# Substitutions in a nanobody against a helix-turn-helix domain

The surface this nanobody covers, on a helix-turn-helix domain from Bacillota, is made of helical segments and an adjoining loop. It presents a hydrophobic leucine and tryptophan among polar and charged residues.

Target sequence: MIKTIRVMLISDNKQKTKLFQYANAARFAYNWALGREKENYVKGGKFISDANLRKKFTKLKKTDGYLWLNDVSNNVPKQAIKDACDSYKRFFKGIAGYPKFKSRKYAVPSFYQDNIKIQFTDTHVKVEGFAASKKKNKQKLN

Starting nanobody: QVQLQESGGGLVQAGGSLRLSCAASGNTSSIYAIGWYRQAPGKEREFVAAISRLGSTRYADSVKGRFTISRDNAKNTVYLQMNSLKPEDTAVYYCASDDKRYWGQGTQVTVSS

Here is the predicted structure of the unmutated complex.
């Protein structure tokens, strides 16, 4: 199956700010979930499901220092947490190396919404999906 | 290197209003939310309200319905509108970044009965 790729100019500074906020939240949630799995693994604990991590993440959003996580759609951290869990599962299965934290400097700004990967630069947004969808306008501009 | 500067404190009669401002300057790109905290003499500093860059807000139960936090992103300034003030609101009010690394100098609010 061939994925459809759309590349569009970012023409609005408010949209640009929102896109980067979404990507920052996705990276944070991924790294947070990975850290929880690592801590638990080192202590000999059982693998933590993405559902249980999402419950913990919901509580985290209510504490000092984490209010900004409420600025993004819940689906963004939900997918990032799932991806972190899947990275750890692949490591346990021996088909991937130990999961690595994502860095702000070297990671391409990106997030998933509704199974569509959204990546961007300061000037352009790239949308990967299957044909006949205008997901960007429905997912980003709210 | 971020600087936060409060203004707008003062003396007010119970039932009155004050508006506090917190101006942020320097490298603010890493600050995703700014909050207000207060400390009365002999008490621990306590949370009052916070606002995120994109407008999400949170309030302490003791101030809900009386205080309103807002922000002007163009000016990098956060405001705390304090209505229906009570003597127990008397404190030094501080603004701080969401991770508590940066704090303003504080501004005194005194509510007389």
């Amino acid at each position: 199956m061939i994925k459809t790729i759309r590349v569009m100019l970012i023409s609005d500074n408010k949209q640009k700010t929102k896109l980067f906020q979404y990507a920052n939240a996705a990276r944070f949630a991924y790294n947070w979930a990975l850290g929880r799995e690592k801590e638990n693994y080192v202590k000999g604990g059982k693998f933590i499901s993405d559902a249980n991590l999402r419950k913990k993440f919901t509580k985290l959003k209510k504490t000092d220092g984490y209010l900004w996580l409420n600025d993004v759609s819940n689906n963004v951290p939900k997918q990032a947490i799932k991806d972190a869990c899947d990275s750890y599962k692949r490591f346990f299965k021996g088909i991937a190396g130990y999961p690595k934290f994502k860095s702000r400097k070297y990671a391409v700004p990106s997030f998933y919404q509704d199974n569509i990967k959204i990546q961007f630069t300061d000037t352009h947004v790239k949308v990967e999906g299957f044909a006949a969808s205008k997901k960007k306008n429905k997912q980003k501009l709210n | 290197q971020v600087q936060l500067q409060e203004s707008g404190g003062g003396l007010v009669q119970a039932g009155g209003s004050l508006r506090l401002s917190c101006a942020a300057s320097g490298n603010t790109s890493s600050i995703y939310a700014i909050g207000w905290y207060r400390q009365a003499p002999g008490k621990e500093r306590e949370f009052v309200a916070a606002i995120s860059r994109l407008g999400s807000t949170r309030y302490a139960d003791s101030v809900k319905g009386r205080f309103t936090i807002s922000r002007d992103n163009a000016k990098n300034t956060v405001y705390l509108q304090m209505n229906s003030l009570k003597p127990e609101d008397t404190a030094v009010y501080y603004c701080a970044s969401d991770d508590k690394r940066y704090w303003g100098q504080g501004t005194q609010v005194t509510v007389s009965s």

All structures and binding outcomes here are computed predictions, not laboratory measurements.

At the start, the binder's CDR2 loop lies against target L67 and W68 and hydrogen-bonds to target D71. CDR1 reaches target N24, while CDR3 meets the target loop at D64 and G65. Each step is compared with the parent sequence, meaning the best design so far.

## Step 1: G55H

G55H, in CDR2, probably makes a worse binder. The glycine only grazes target D71, and with histidine the model cannot place the nanobody reliably. Contacts do not explain this, though the loop may need a backbone shape that glycine adopts easily. The parent keeps G55.

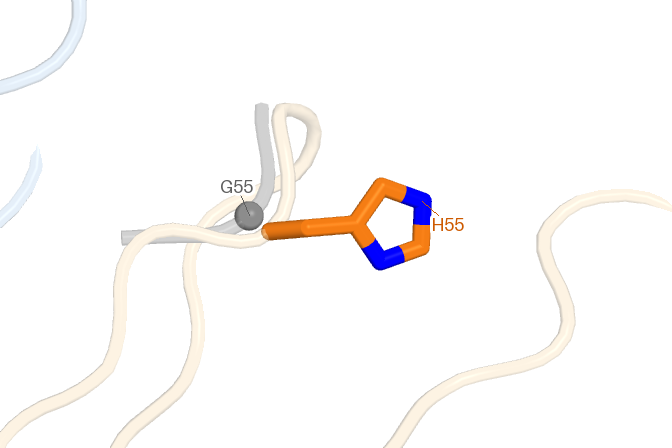
G55H, with the old residue gray and the new one orange; target residues, blue in other close-ups, are too distant to appear. Only one of the repeated predictions is pictured each time, with dashes for its possible hydrogen bonds; the text counts only contacts that most of the models share.

## Step 2: S56N

From what the model says, S56N likely enhances binding. Like serine, asparagine rests on target L67 and hydrogen-bonds to D71. Elsewhere, binder Y32 gains contact with target Q21 and binder R53 gains a backbone hydrogen bond to D71, while binder L54 leaves Q21 and binder D98 leaves target G65. The benefit may come from this resettling of the interface. N56 is carried forward.

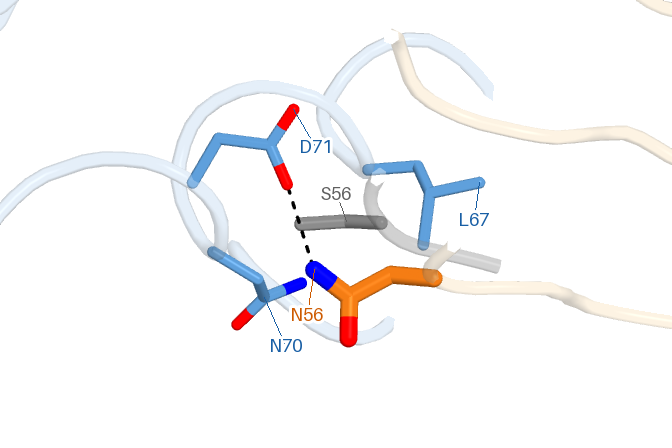
S56N beside target L67, N70 and D71.

## Step 3: L54V

The binder bearing L54V is predicted to engage the target far less tightly than the parent sequence does. L54, in CDR2, lies against target D71 and makes a backbone hydrogen bond to it, whereas the variant has no dependable placement. Valine is shorter and branches next to the backbone, which may disturb that geometry. L54 stays.

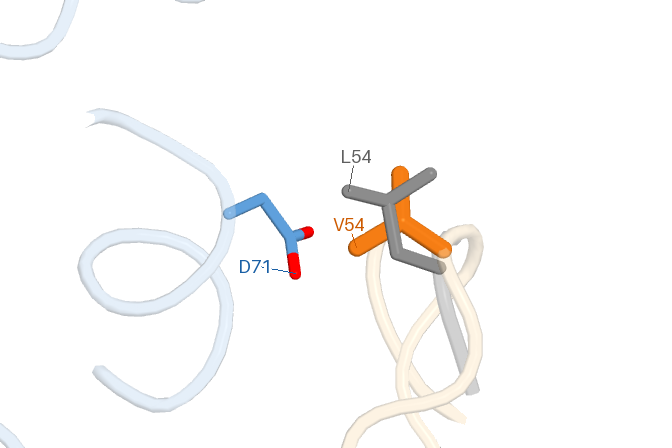
L54V beside target D71.

## Step 4: R53K

The next substitution is R53K, in CDR2, and computed binding is about unchanged. Both residues hydrogen-bond to target D71 through the backbone, which probably explains why one positive side chain can stand in for the other. The parent is retained.

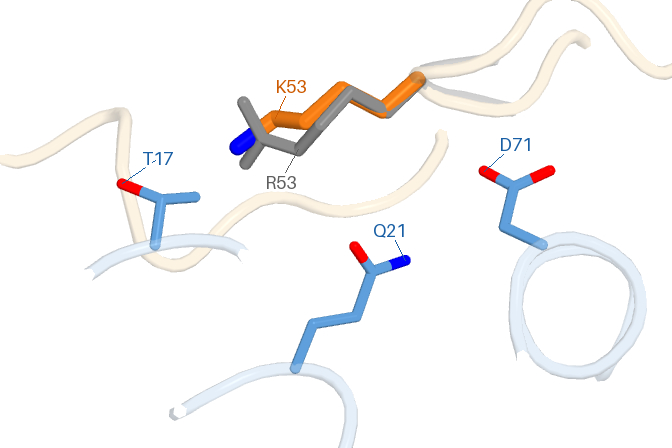
R53K with target T17, Q21 and D71.

## Step 5: S52G

For the binder carrying S52G, predicted association is strongly disfavored relative to the parent sequence. S52, in CDR2, touches target L67 and hydrogen-bonds to D71. With glycine, the binding arrangement becomes uncertain, plausibly because the hydroxyl is gone and the loop is looser. S52 stays.

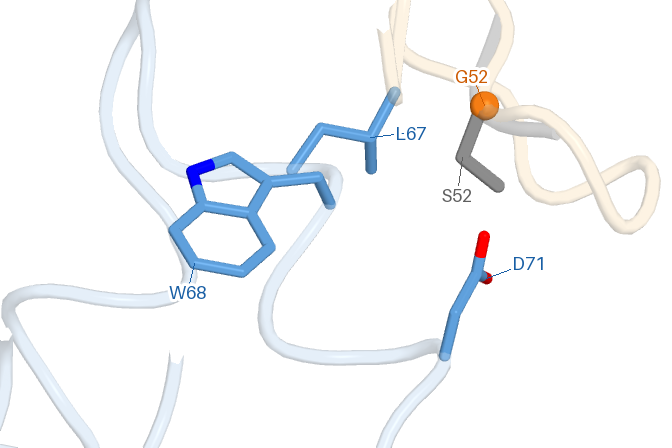
S52G overlaid on the parent's pose, with target L67, W68 and D71.

## Step 6: R58L

R58L probably yields a better binder. At this CDR2 position, arginine contacts target K62 and L67 and hydrogen-bonds to the K62 backbone. Leucine gives up the bond but keeps both contacts and adds target T63, while binder N56 now reaches target N70. Nonpolar packing seems to be worth more here than the hydrogen bond. L58 joins the parent sequence.

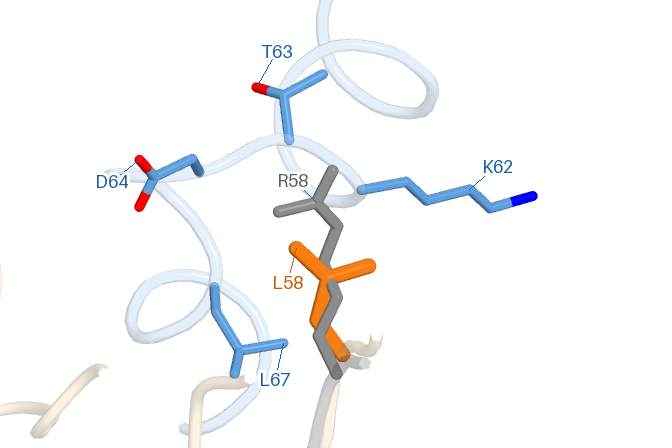
R58L among target K62, T63, D64 and L67.

## Step 7: N56H and K100V

According to the model, N56H together with K100V likely diminishes binding greatly. In the parent, N56 contacts target L67 and N70 and bonds to D71, while K100 in CDR3 forms a salt bridge with target D64. The variant finds no convincing fit. Valine cannot form the bridge and histidine may crowd its site, but their effects cannot be separated. Neither is kept.

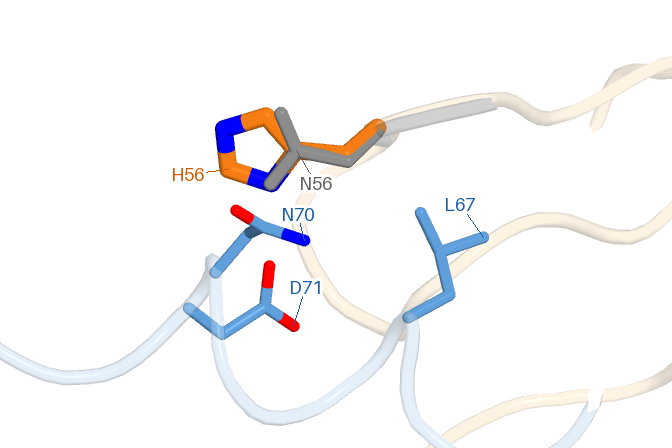
N56H overlaid on the parent's pose, with target L67, N70 and D71.

## Step 8: R53L and D98E

The binder bearing R53L and D98E is expected to engage the target more tightly than the parent sequence does. L53 preserves the backbone bond to target D71. In CDR3, D98 rests on target W68, whereas E98 lies along target G65, Y66 and L67 and hydrogen-bonds to the backbone from G65 through W68.

Glutamate's extra methylene plausibly brings its carboxylate within reach of those backbone amides, despite the nearby negative charge of target D64. Neither substitution is tested alone, so the gain belongs to the pair. Both are carried forward.

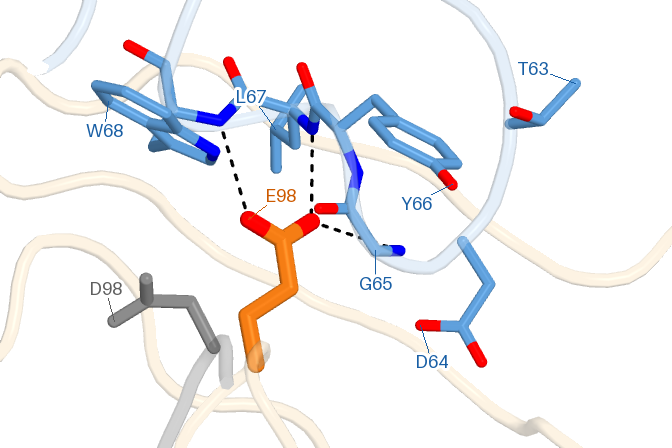
D98E beside the target stretch from T63 to W68.

## Step 9: L58R

Arginine returns with L58R, and the predicted outcome is a decline in binding. It hydrogen-bonds to the backbone of target K61 and K62 and still touches K62 and L67, but loses T63. Binder N56 also loses target N70, and binder R101 approaches the likewise positive target R104. Again, hydrogen bonds seem not to replace leucine's fit. L58 stays.

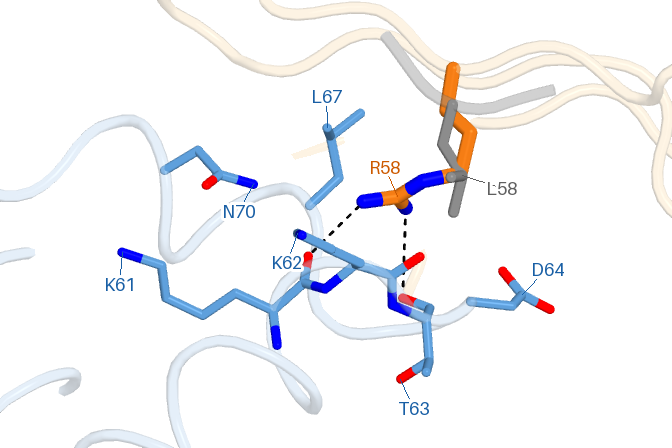
L58R with target K61, K62, T63, D64, L67 and N70.

## Step 10: E98G

With E98G, modelled association is strongly disfavored relative to the parent sequence. Glycine only brushes target G65, losing glutamate's packing and its bonds to the target backbone, and binder R101 again nears target R104. Those lost interactions apparently outweigh any relief from repulsion by target D64. E98 stays.

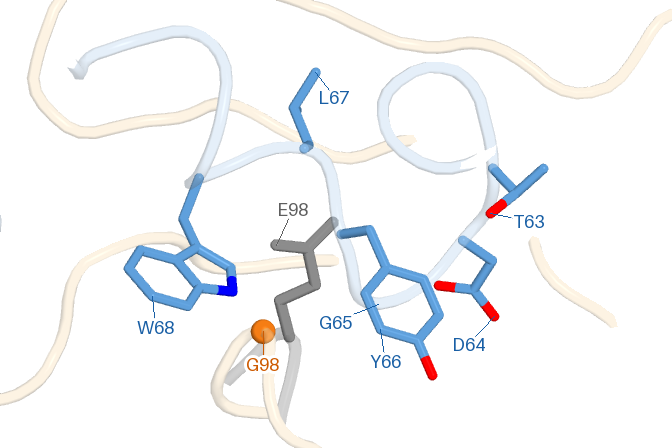
E98G beside target residues T63 to W68.

## Step 11: S52Q

S52Q probably makes a much worse binder. Serine fits against target L67 while bonding to D71, but the glutamine variant cannot be positioned with confidence. Glutamine can also donate hydrogen bonds, so its length is the likelier problem. The parent is unchanged.

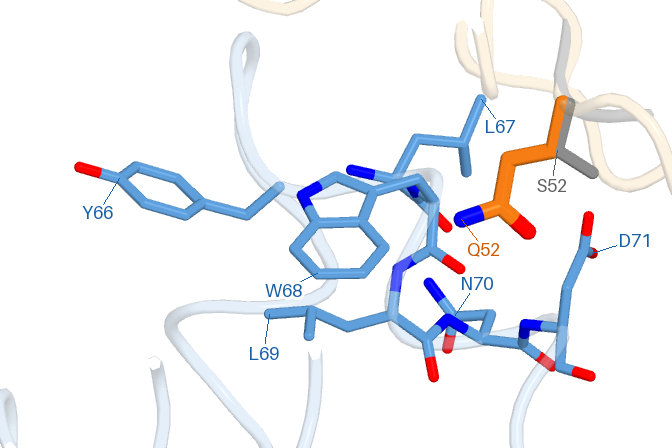
S52Q overlaid on the parent's pose, with target residues Y66 to D71.

## Step 12: Y32L

The model indicates that Y32L, in CDR1, likely diminishes binding. Leucine retains tyrosine's contacts with target Q21 and W68 but lacks its hydrogen bond to N24. Binder E98 also shifts away from target D64 and G65, losing its bond to G65 and touching W68. Hydrophobic contact alone appears to be less effective here. Y32 stays.

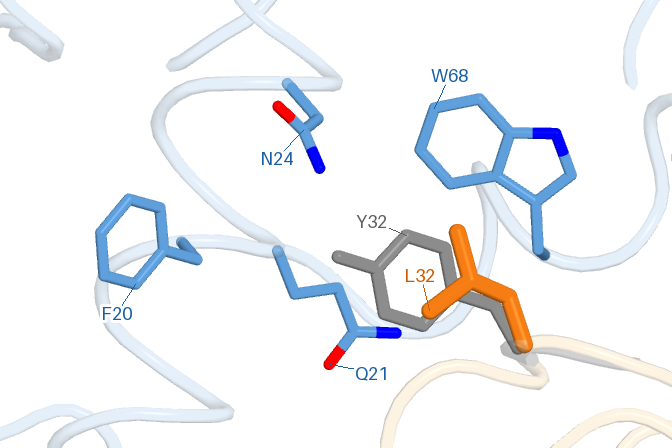
Y32L among target F20, Q21, N24 and W68.

## Step 13: L58V

The binder bearing L58V is predicted to hold the target far less tightly than the parent sequence does. Leucine spans target K62, T63 and L67, while valine reaches only L67. Since both are hydrophobic, the difference probably lies in reach. L58 stays.

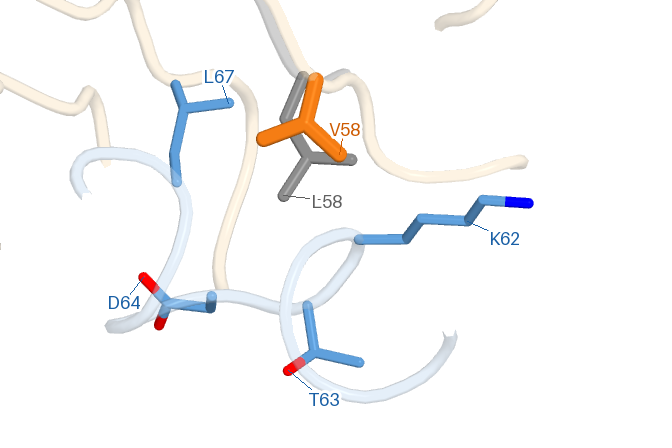
L58V with target K62, T63, D64 and L67.

## Step 14: Y32H and N56Y

Y32H and N56Y are made together, and computed binding declines. H32 still touches target Q21 but loses W68 and the hydrogen bond to N24. Y56 keeps contact with target L67 and N70 but loses the bond to D71. Either substitution could be responsible, and neither is kept.

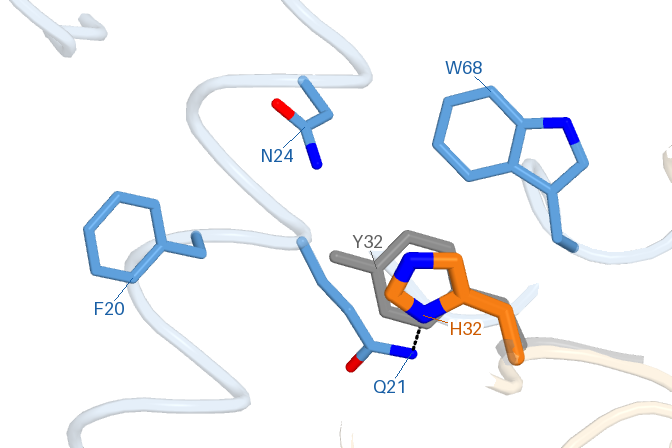
Y32H with target F20, Q21, N24 and W68.

## Step 15: S52D

For the binder carrying S52D, predicted association is heavily disfavored relative to the parent sequence. Where serine touches target L67 and bonds to D71, aspartate gives no trustworthy arrangement. It would probably set one negative charge against another. S52 stays.

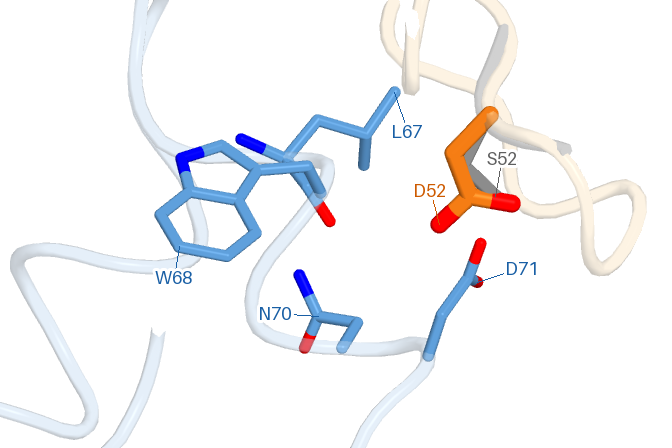
S52D overlaid on the parent's pose, with target L67, W68, N70 and D71.

## Step 16: S29H and I51F

S29H with I51F probably gives a much worse binder. S29 in CDR1 only skims target T17, as I51 in CDR2 does target L67. Neither replacement makes a persistent target contact, and the nanobody sits differently. Direct contacts do not explain the loss, though the larger side chains may reshape the loops. Both are discarded.

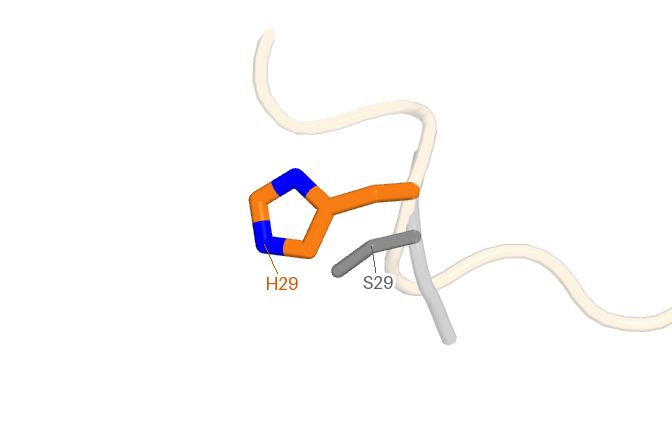
S29H, with the parent overlaid on the new pose and no target residue near enough to draw.

## The resulting design

The best design comes from step 8. It carries R53L, S56N, R58L and D98E, has a confidently modelled interface, and is predicted to bind far better than the starting nanobody.

Final sequence: QVQLQESGGGLVQAGGSLRLSCAASGNTSSIYAIGWYRQAPGKEREFVAAISLLGNTLYADSVKGRFTISRDNAKNTVYLQMNSLKPEDTAVYYCASEDKRYWGQGTQVTVSS

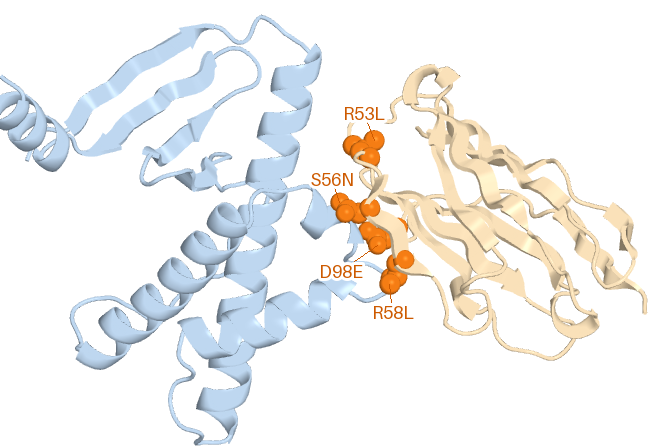
The final complex, with the target pale blue, the binder pale orange and the side chains that differ from the start as orange spheres.

## What this target wants from a binder

Around target L67 and D71, the predictions favor a closely fitted CDR2, with compact hydrogen-bond donors at binder S52 and N56, leucine at 54 and glycine at 55. Binder position 53 bonds through its backbone and appears more tolerant. Position 58 does best with leucine, a nonpolar side chain long enough to span target K62, T63 and L67.

Along the target loop, the favored design uses binder E98 to bond to the backbone, while binder K100 and the framework residues Y37 and F47 engage target D64. In CDR1, Y32 combines aromatic packing on target Q21 and W68 with a hydrogen bond to N24.

In the binder, the predictions argue against glycine, glutamine or aspartate at 52, valine at 54 or 58, histidine at 55, arginine at 58, leucine at 32 and glycine at 98. The paired substitutions also suggest caution with rings at 29, 51 and 56, histidine at 32 and loss of the charge at 100, although their individual effects remain unresolved.